Side-chain substitutions in a minibinder for a DUF433 protein

The target is a bacterial DUF433 domain-containing protein.

Target sequence: MENQLIVRDPEILSGIPVFKETRVLVKNLVDYLEVGDSLEEFLDDFPTVQKEKVVEFLNLSIKCYLSHDYESAAR

Starting binder sequence: SLLLNLSPRARRFQIKMARAFLDTLIAFIEGGGKKSFEEVYADFKKKARPILKEFGIEFVEEILSGLRDFMRDYVEDFKAAQ

Co-folded model of the target and the binder:
């Protein structure tokens, strides 16, 4: 699958990941979430970032948890 | 969105995996982008294994395939732009 939500921009911090069409670091999202801020708080502070791009990135991180079927096994 | 209904445990896993993935890509860039995809993915797996163990997920290659494919595309795009 082509990387459409996180892009390298060689003009921004030597290609550190930013959200596509923005100069907003993907690191900023993870920092917000780690301290308990909501996705909505992040989007308010970084309004150029599209919500669906953030959701697509986060889905990759949880996919293995959901496919492992923990919740049904706990029955 | 699917992500808004995660249990607190699943959300902690999501955040930990996202951090491990992101830190791996940043280290690749800060190291000058010289590592192969295989080396970068090995670095990521080293960070991912303790997270998987913490949450009781047996490590098999298939469970990381989406992140692996995303990482491969990112590394290849970086190298192609050099």
């Amino acid at each position: 699958m082509e990387n459409q939500l996180i892009v390298r921009d060689p003009e921004i911090l030597s290609g550190i990941p930013v959200f596509k069409e923005t100069r907003v670091l993907v690191k900023n999202l993870v920092d917000y979430l780690e301290v308990g801020d909501s996705l909505e708080e992040f989007l308010d502070d970084f309004p150029t970032v599209q919500k669906e791009k953030v959701v697509e990135f986060l889905n990759l991180s949880i996919k293995c948890y959901l496919s492992h079927d923990y919740e049904s096994a706990a029955r | 969105s699917l992500l808004l209904n995660l249990s607190p445990r699943a959300r902690r896993f999501q955040i930990k995996m996202a951090r491990a993935f992101l830190d791996t890509l940043i280290a690749f860039i800060e190291g000058g982008g010289k590592k192969s995809f295989e080396e970068v993915y090995a670095d990521f797996k080293k960070k991912a294994r303790p997270i998987l163990k913490e949450f009781g997920i047996e490590f098999v290659e298939e469970i990381l395939s989406g992140l692996r494919d995303f990482m491969r595309d990112y590394v290849e795009d970086f190298k192609a732009a050099q």

All structures here are computed rather than measured, and every statement about binding is a prediction drawn from them.

The first mutant, G66I/Y74W, is predicted to leave interaction with the target unaffected. On the binder's third helix, Gly66 only grazes target Leu60, whereas isoleucine reaches target Lys63. Binder Tyr74 skims the target's Asn3, Arg8 and Pro17, and tryptophan settles against its Ile6 and Pro17. Binder Phe70 loses target Leu5, which may offset the added packing. The starting design remains the parent, on which the next mutant is built.

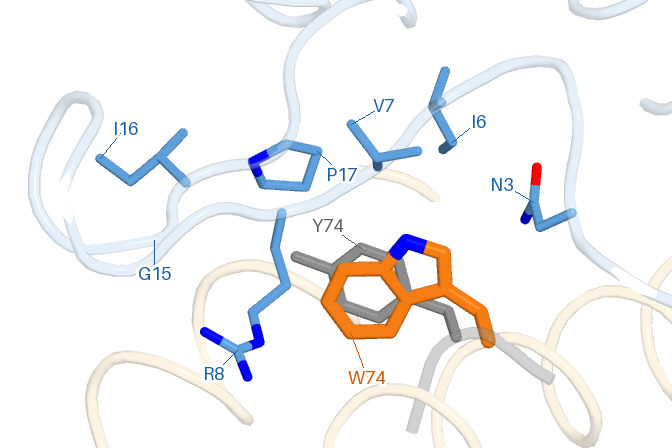
Y74W near target Ile6, Arg8 and Pro17, with the old side chain in gray, the new one in orange and target residues in blue. In every panel, a dashed line is a polar contact in that particular model; only those that persist from model to model count as bonds in the text.

With L3N/Y74F, predicted affinity stays at the parent's level. Leu3, in the binder's opening loop, lies against target Val55, Leu58 and Asn59, and asparagine gives up those contacts. Binder Phe74 picks up target Ile6, and binder Leu2 finds target Leu39, so gains and losses may cancel. Neither substitution is kept.

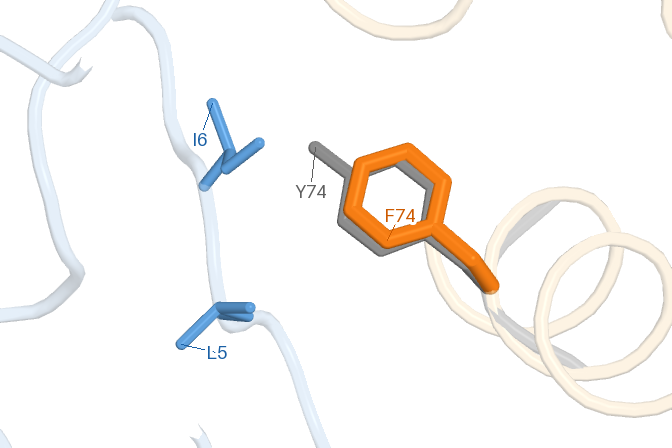
Y74F beside target Leu5 and Ile6, with the old binder overlaid on the new pose.

After S1Q/R9F, the modelled interface is plausibly less stable. In the parent, the binder's terminal Ser1 brushes target Val55, and Arg9 on its first helix brushes target Tyr65. The mutant cannot be placed reliably on the target, so contacts do not explain the decline, and it is dropped.

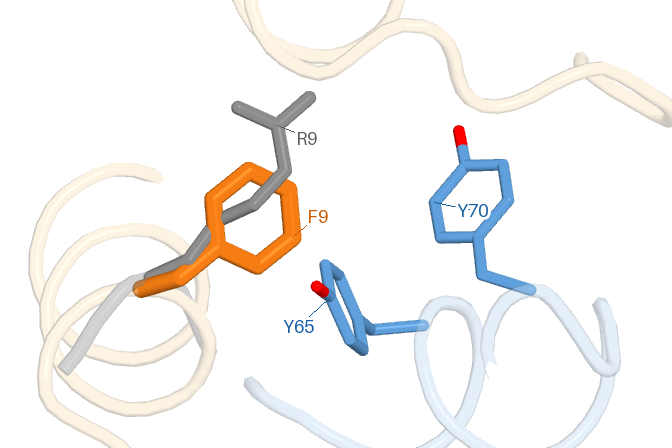
R9F near target Tyr65 and Tyr70, with the mutant overlaid on the parent's pose.

F21M/A81E comes out as possibly neutral for predicted affinity. Methionine rests on target Phe57 just as the binder's first-helix Phe21 does, suggesting that a flexible hydrophobic chain can stand in for this ring. Near the binder's end, Glu81 loses alanine's faint touch on target Arg8. The parent stays.

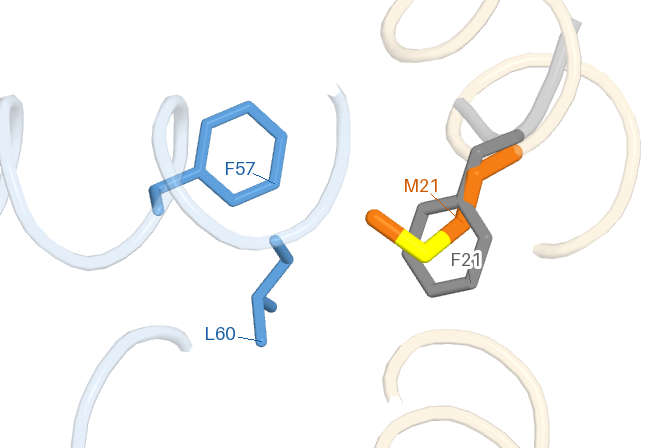
F21M beside target Phe57 and Leu60.

For L4K/A81E, the predicted call is no change in binding. Binder loop position 4 has no lasting target contact as either residue, and Glu81 only skims the target's N-terminus. Binder Tyr74 gains a hydrogen bond to the backbone of target Ile6, while binder Met17 and Phe78 lose target Ser61 and Arg8, respectively. The pair is not carried forward.

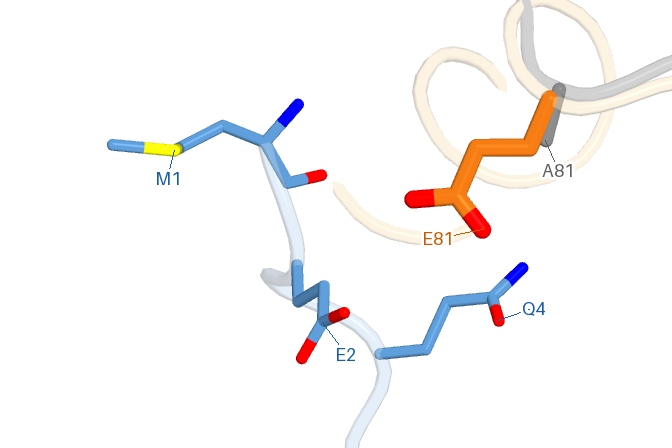
A81E near target Met1, Glu2 and Gln4, with the old binder overlaid on the new pose.

Per the model, Q14H/L52M probably impairs recognition of the target severely. Gln14, on the binder's first helix, hydrogen-bonds to the backbone of target Leu58 and lies against that residue and Ile62. Leu52, on the binder's second helix, has no steady contact. The shorter, stiffer histidine may be unable to make the bond, but with two substitutions and no trustworthy pose, the cause is uncertain. Both are discarded.

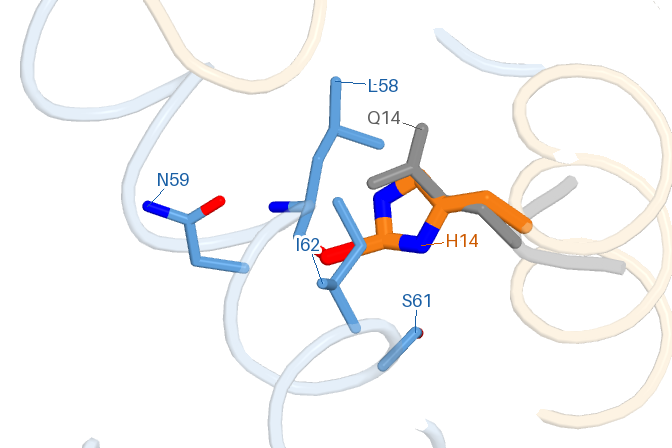
Q14H among target Leu58, Asn59, Ser61 and Ile62.

Under L22V/I29A, interaction with the target is predicted to be strongly favored. Both substitutions shrink side chains on the first helix. Binder Leu22 touches target Pro17, Val26, Lys27 and Val30, while valine keeps Val26 and Lys27 and adds Phe57. Binder position 29 trades target Gly15 and Pro17 for Ile16.

Elsewhere, binder Leu2, Ile26 and Tyr74 gain target Leu66, Lys27 and Val7, respectively. Less bulk may let the binder seat more comfortably, though neither substitution can be credited alone. This mutant becomes the parent.

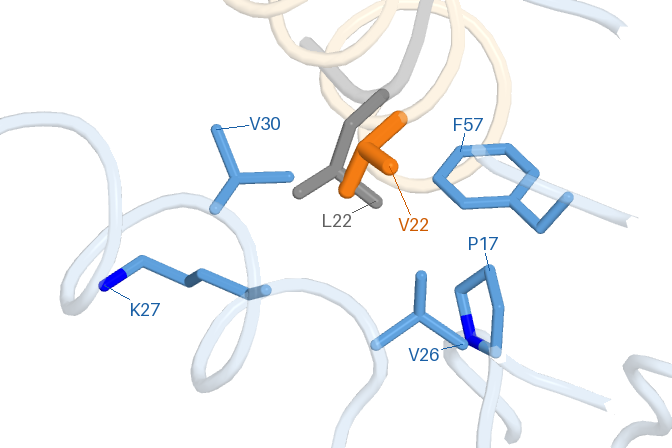
L22V among target Pro17, Val26, Lys27, Val30 and Phe57.

Following F70M, predicted affinity increases over the new parent. On the third helix, binder Phe70 contacts target Leu5, Ile6 and Leu60. Methionine keeps the first two and exchanges Leu60 for Phe57, while binder Phe21 gains target Ile6. A flexible chain may follow this hydrophobic surface better than a rigid ring, even though binder Val22 loses target Phe57. F70M joins the parent.

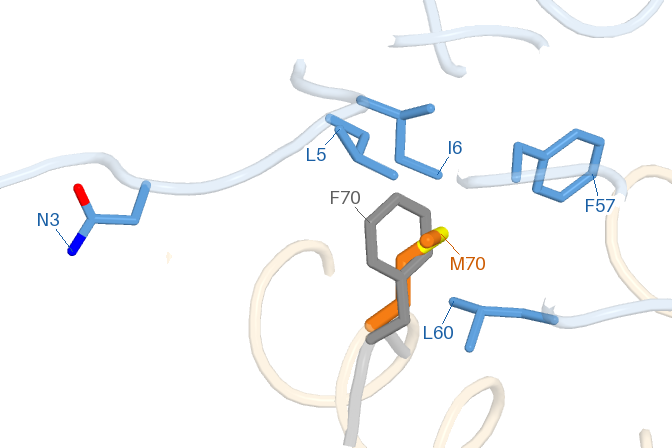
F70M among target Leu5, Ile6, Phe57 and Leu60.

The computed interface after Y74L is plausibly far less stable. Binder Tyr74 now lies against target Val7, Arg8 and Pro17 and hydrogen-bonds to the backbone of target Gly15. Leucine replaces all this with a contact to target Ile6. It is probably too short to span these loop residues as a broad ring does. The parent keeps its tyrosine.

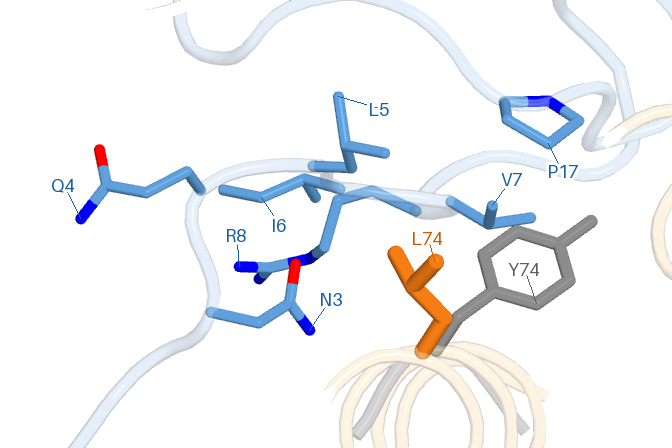
Y74L near target Ile6, Val7, Arg8 and Pro17.

V22F/Y74M is flagged for a possible large loss of predicted affinity. Binder Met74 holds none of tyrosine's contacts, and binder Phe22 keeps target Val26 but swaps Lys27 for Phe57. The pose shifts, and the binder's Met17, Phe21 and Leu25 each lose packing. The missing ring at 74, the added bulk at 22 or both could be responsible, and neither change is kept.

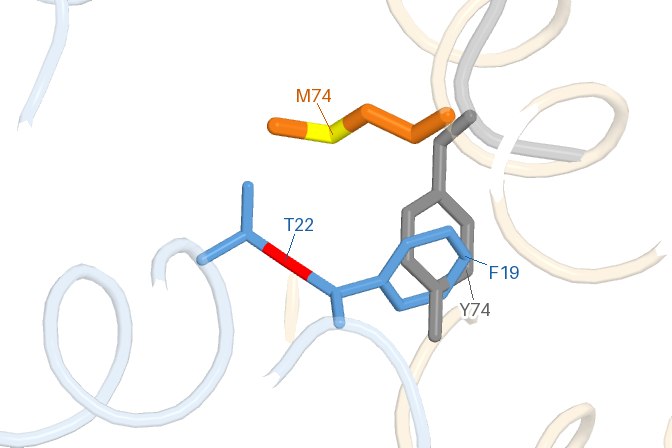
Y74M with target Phe19 and Thr22, the old binder overlaid on the new pose.

The prediction for D43E/I63D is enhanced binding. Position 43, on the binder's second helix, makes no steady target contact before or after. On its third helix, Asp63 preserves isoleucine's contact with target Cys64 and adds a hydrogen bond to target Ser67, whose hydroxyl is a natural partner for a carboxylate. Binder Leu52, Ile57 and Leu64 also close around that cysteine. I63D looks the likelier contributor, but it is not tested alone, and both substitutions enter the parent.

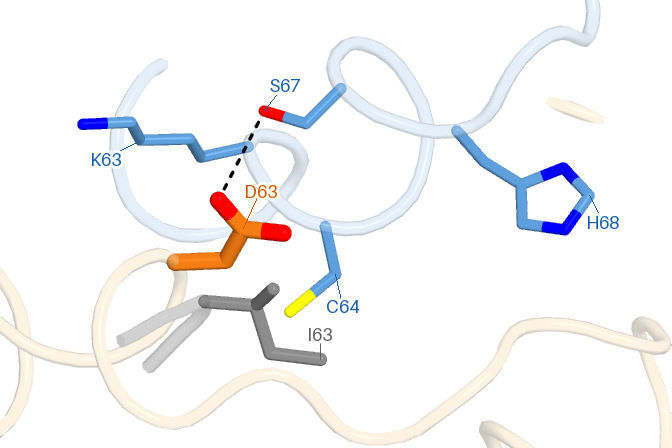
I63D beside target Lys63, Cys64, Ser67 and His68.

According to the model, L4I/D73K probably leaves recognition intact. Binder position 4 again finds no stable partner. Asp73, on the binder's third helix, rests on target Gln4, while lysine merely brushes target Glu2. Tolerance of a charge reversal suggests a peripheral position. The parent is unchanged.

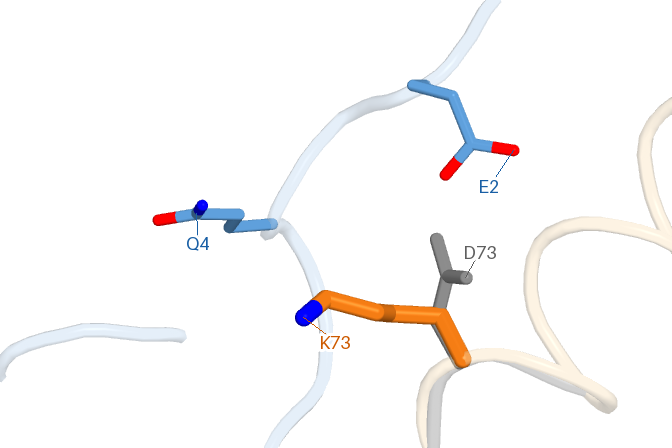
D73K near target Glu2 and Gln4.

Under I57V/Y74F, interaction with the target is expected to be unaffected. At binder loop position 57, valine retains target Cys64 and Tyr65 but no longer reaches His68. Binder Phe74 loses the hydrogen bond to target Gly15, yet keeps Val7, Arg8 and Pro17 and adds Ile6. Set beside Y74L, this suggests that the ring matters more than its hydroxyl. The mutant is set aside.

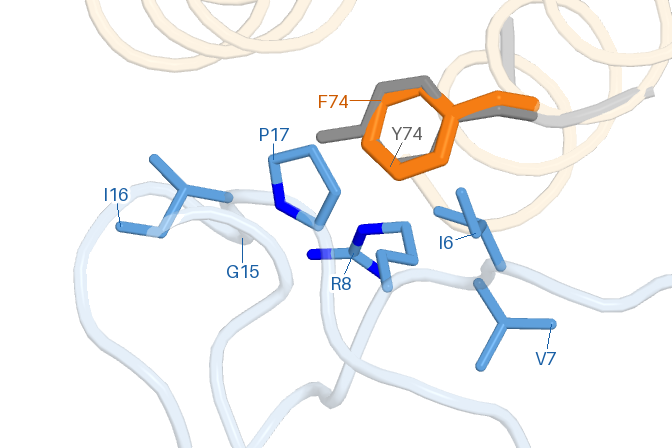
Y74F among target Ile6, Val7, Arg8, Gly15 and Pro17.

Predicted affinity is maintained following D73N/Y74F. Binder Asn73 lets go of target Gln4, and binder Phe74 now sits on target Ile16 and Pro17, without tyrosine's hydrogen bond or its hold on Val7 and Arg8. An aromatic ring seems able to occupy this region in more than one way. The parent stands.

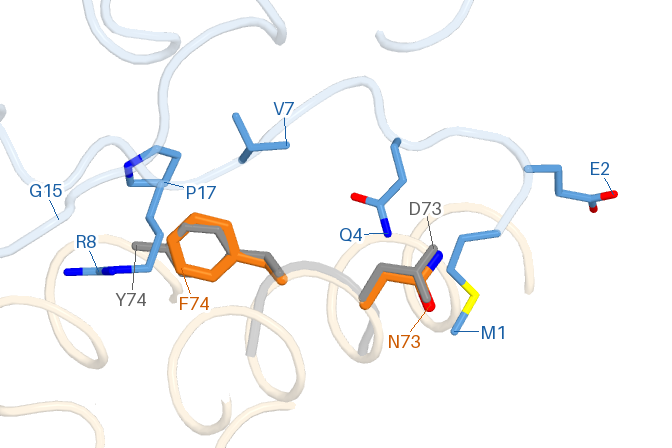
Y74F and D73N near target Gln4, Val7, Arg8, Gly15 and Pro17.

After I26D/Y74F, the modelled interface is plausibly as stable as before. Ile26, on the binder's first helix, touches target Ile16 and Lys27. Aspartate keeps the former and forms a salt bridge with the latter, while binder Phe74 retains the ring's packing without the hydrogen bond. The salt bridge may only repay the cost of drawing its charges out of water. Neither substitution is adopted.

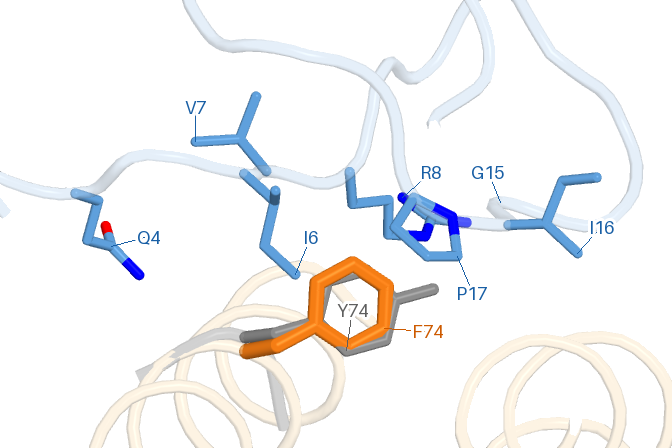
Y74F beside target Ile6, Val7, Arg8, Ile16 and Pro17.

L6D registers as possibly making no difference to predicted affinity. Leu6, in the binder's opening loop, leans on target Ile62, and aspartate abandons that hydrophobic contact. Binder Arg11 gains a hydrogen bond to the backbone of target Leu33, and binder Gln14 reaches target Ser61, which may compensate. The parent keeps leucine.

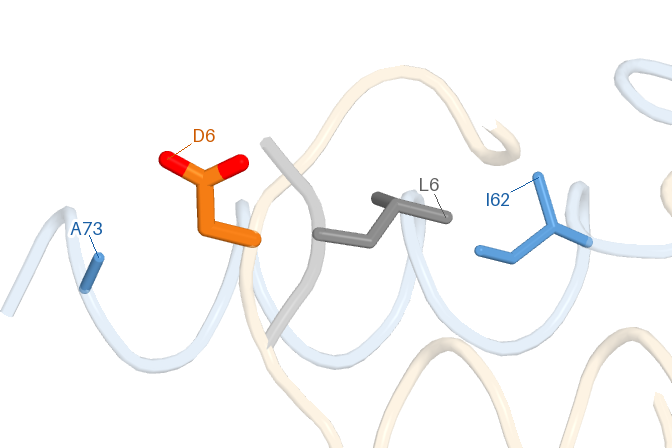
L6D with target Ile62 and Ala73.

For L3G/D73T, the predicted call is no effect on binding. Glycine removes binder Leu3's packing against target Leu58 and Asn59, and threonine loses binder Asp73's contact with target Gln4. Nothing replaces them, so these contacts appear to contribute little. The parent carries on unchanged.

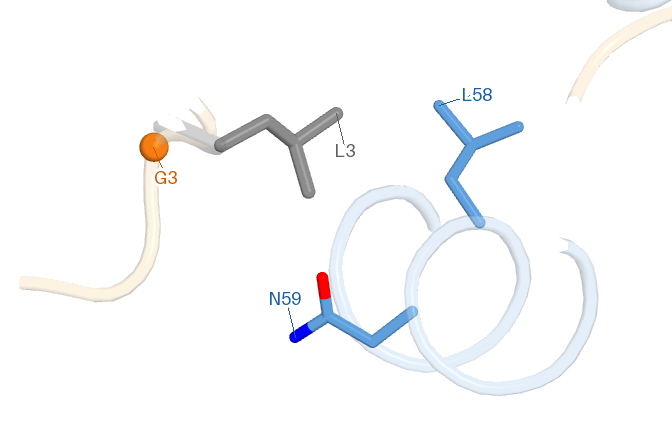
L3G beside target Leu58 and Asn59.

Per the model, Q14R probably impairs recognition of the target. Arginine still lies against target Leu58 and Ile62, but it lacks glutamine's hydrogen bond to the Leu58 backbone. Binder Leu67 also loses target Phe57, while binder Met70 gains target Leu60. In line with the histidine mutant, this suggests that glutamine's length and amide group particularly suit the site. Q14R is dropped.

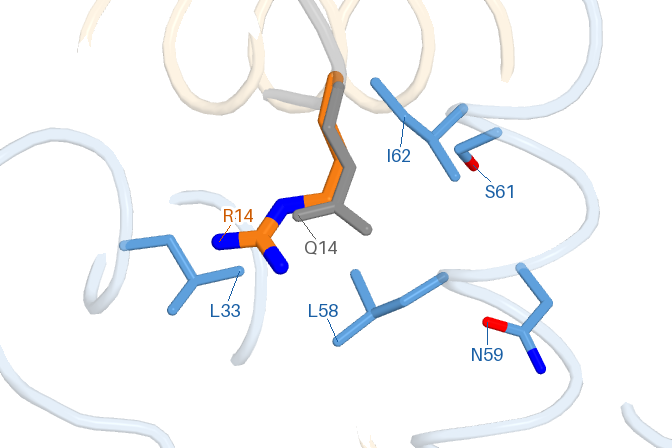
Q14R among target Leu33, Leu58, Asn59, Ser61 and Ile62.

The best design of the series carries L22V/I29A/D43E/I63D/F70M. It is predicted to bind far better than the start, and its interface is modelled with confidence.

Final binder sequence: SLLLNLSPRARRFQIKMARAFVDTLIAFAEGGGKKSFEEVYAEFKKKARPILKEFGIEFVEEDLSGLRDMMRDYVEDFKAAQ

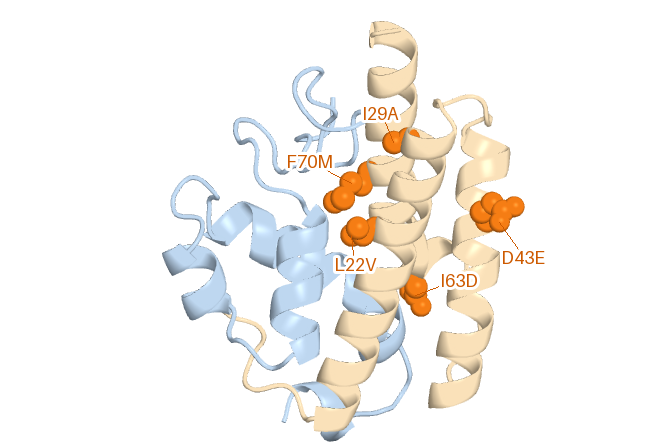
The final complex, with the target in pale blue, the binder in pale orange and side chains that differ from the start as orange spheres.

The predictions favor a largely hydrophobic interface carried by the binder's first and third helices. On the first, they favor glutamine at 14 for the backbone of target Leu58, a hydrophobic residue at 21 for target Phe57, and small side chains at 22 and 29, supported as a pair. Binder Phe13 lies on target Ile62, Cys64 and Tyr65, and binder Arg19 forms salt bridges with target Asp31 and Glu34, though neither position is varied here.

On the third helix, the predictions favor methionine at 70 against target Leu5, Ile6 and Phe57, an aromatic ring at 74 near target Pro17, and probably aspartate at 63 for target Ser67. Binder positions 3, 4, 6, 73 and 81 tolerate the replacements tried. The changes to avoid are replacing Gln14 with arginine or, probably, histidine, and exchanging the ring at 74 for an aliphatic chain. Bulk at 22 and the S1Q/R9F pair are also suspect, although both appear only in double mutants.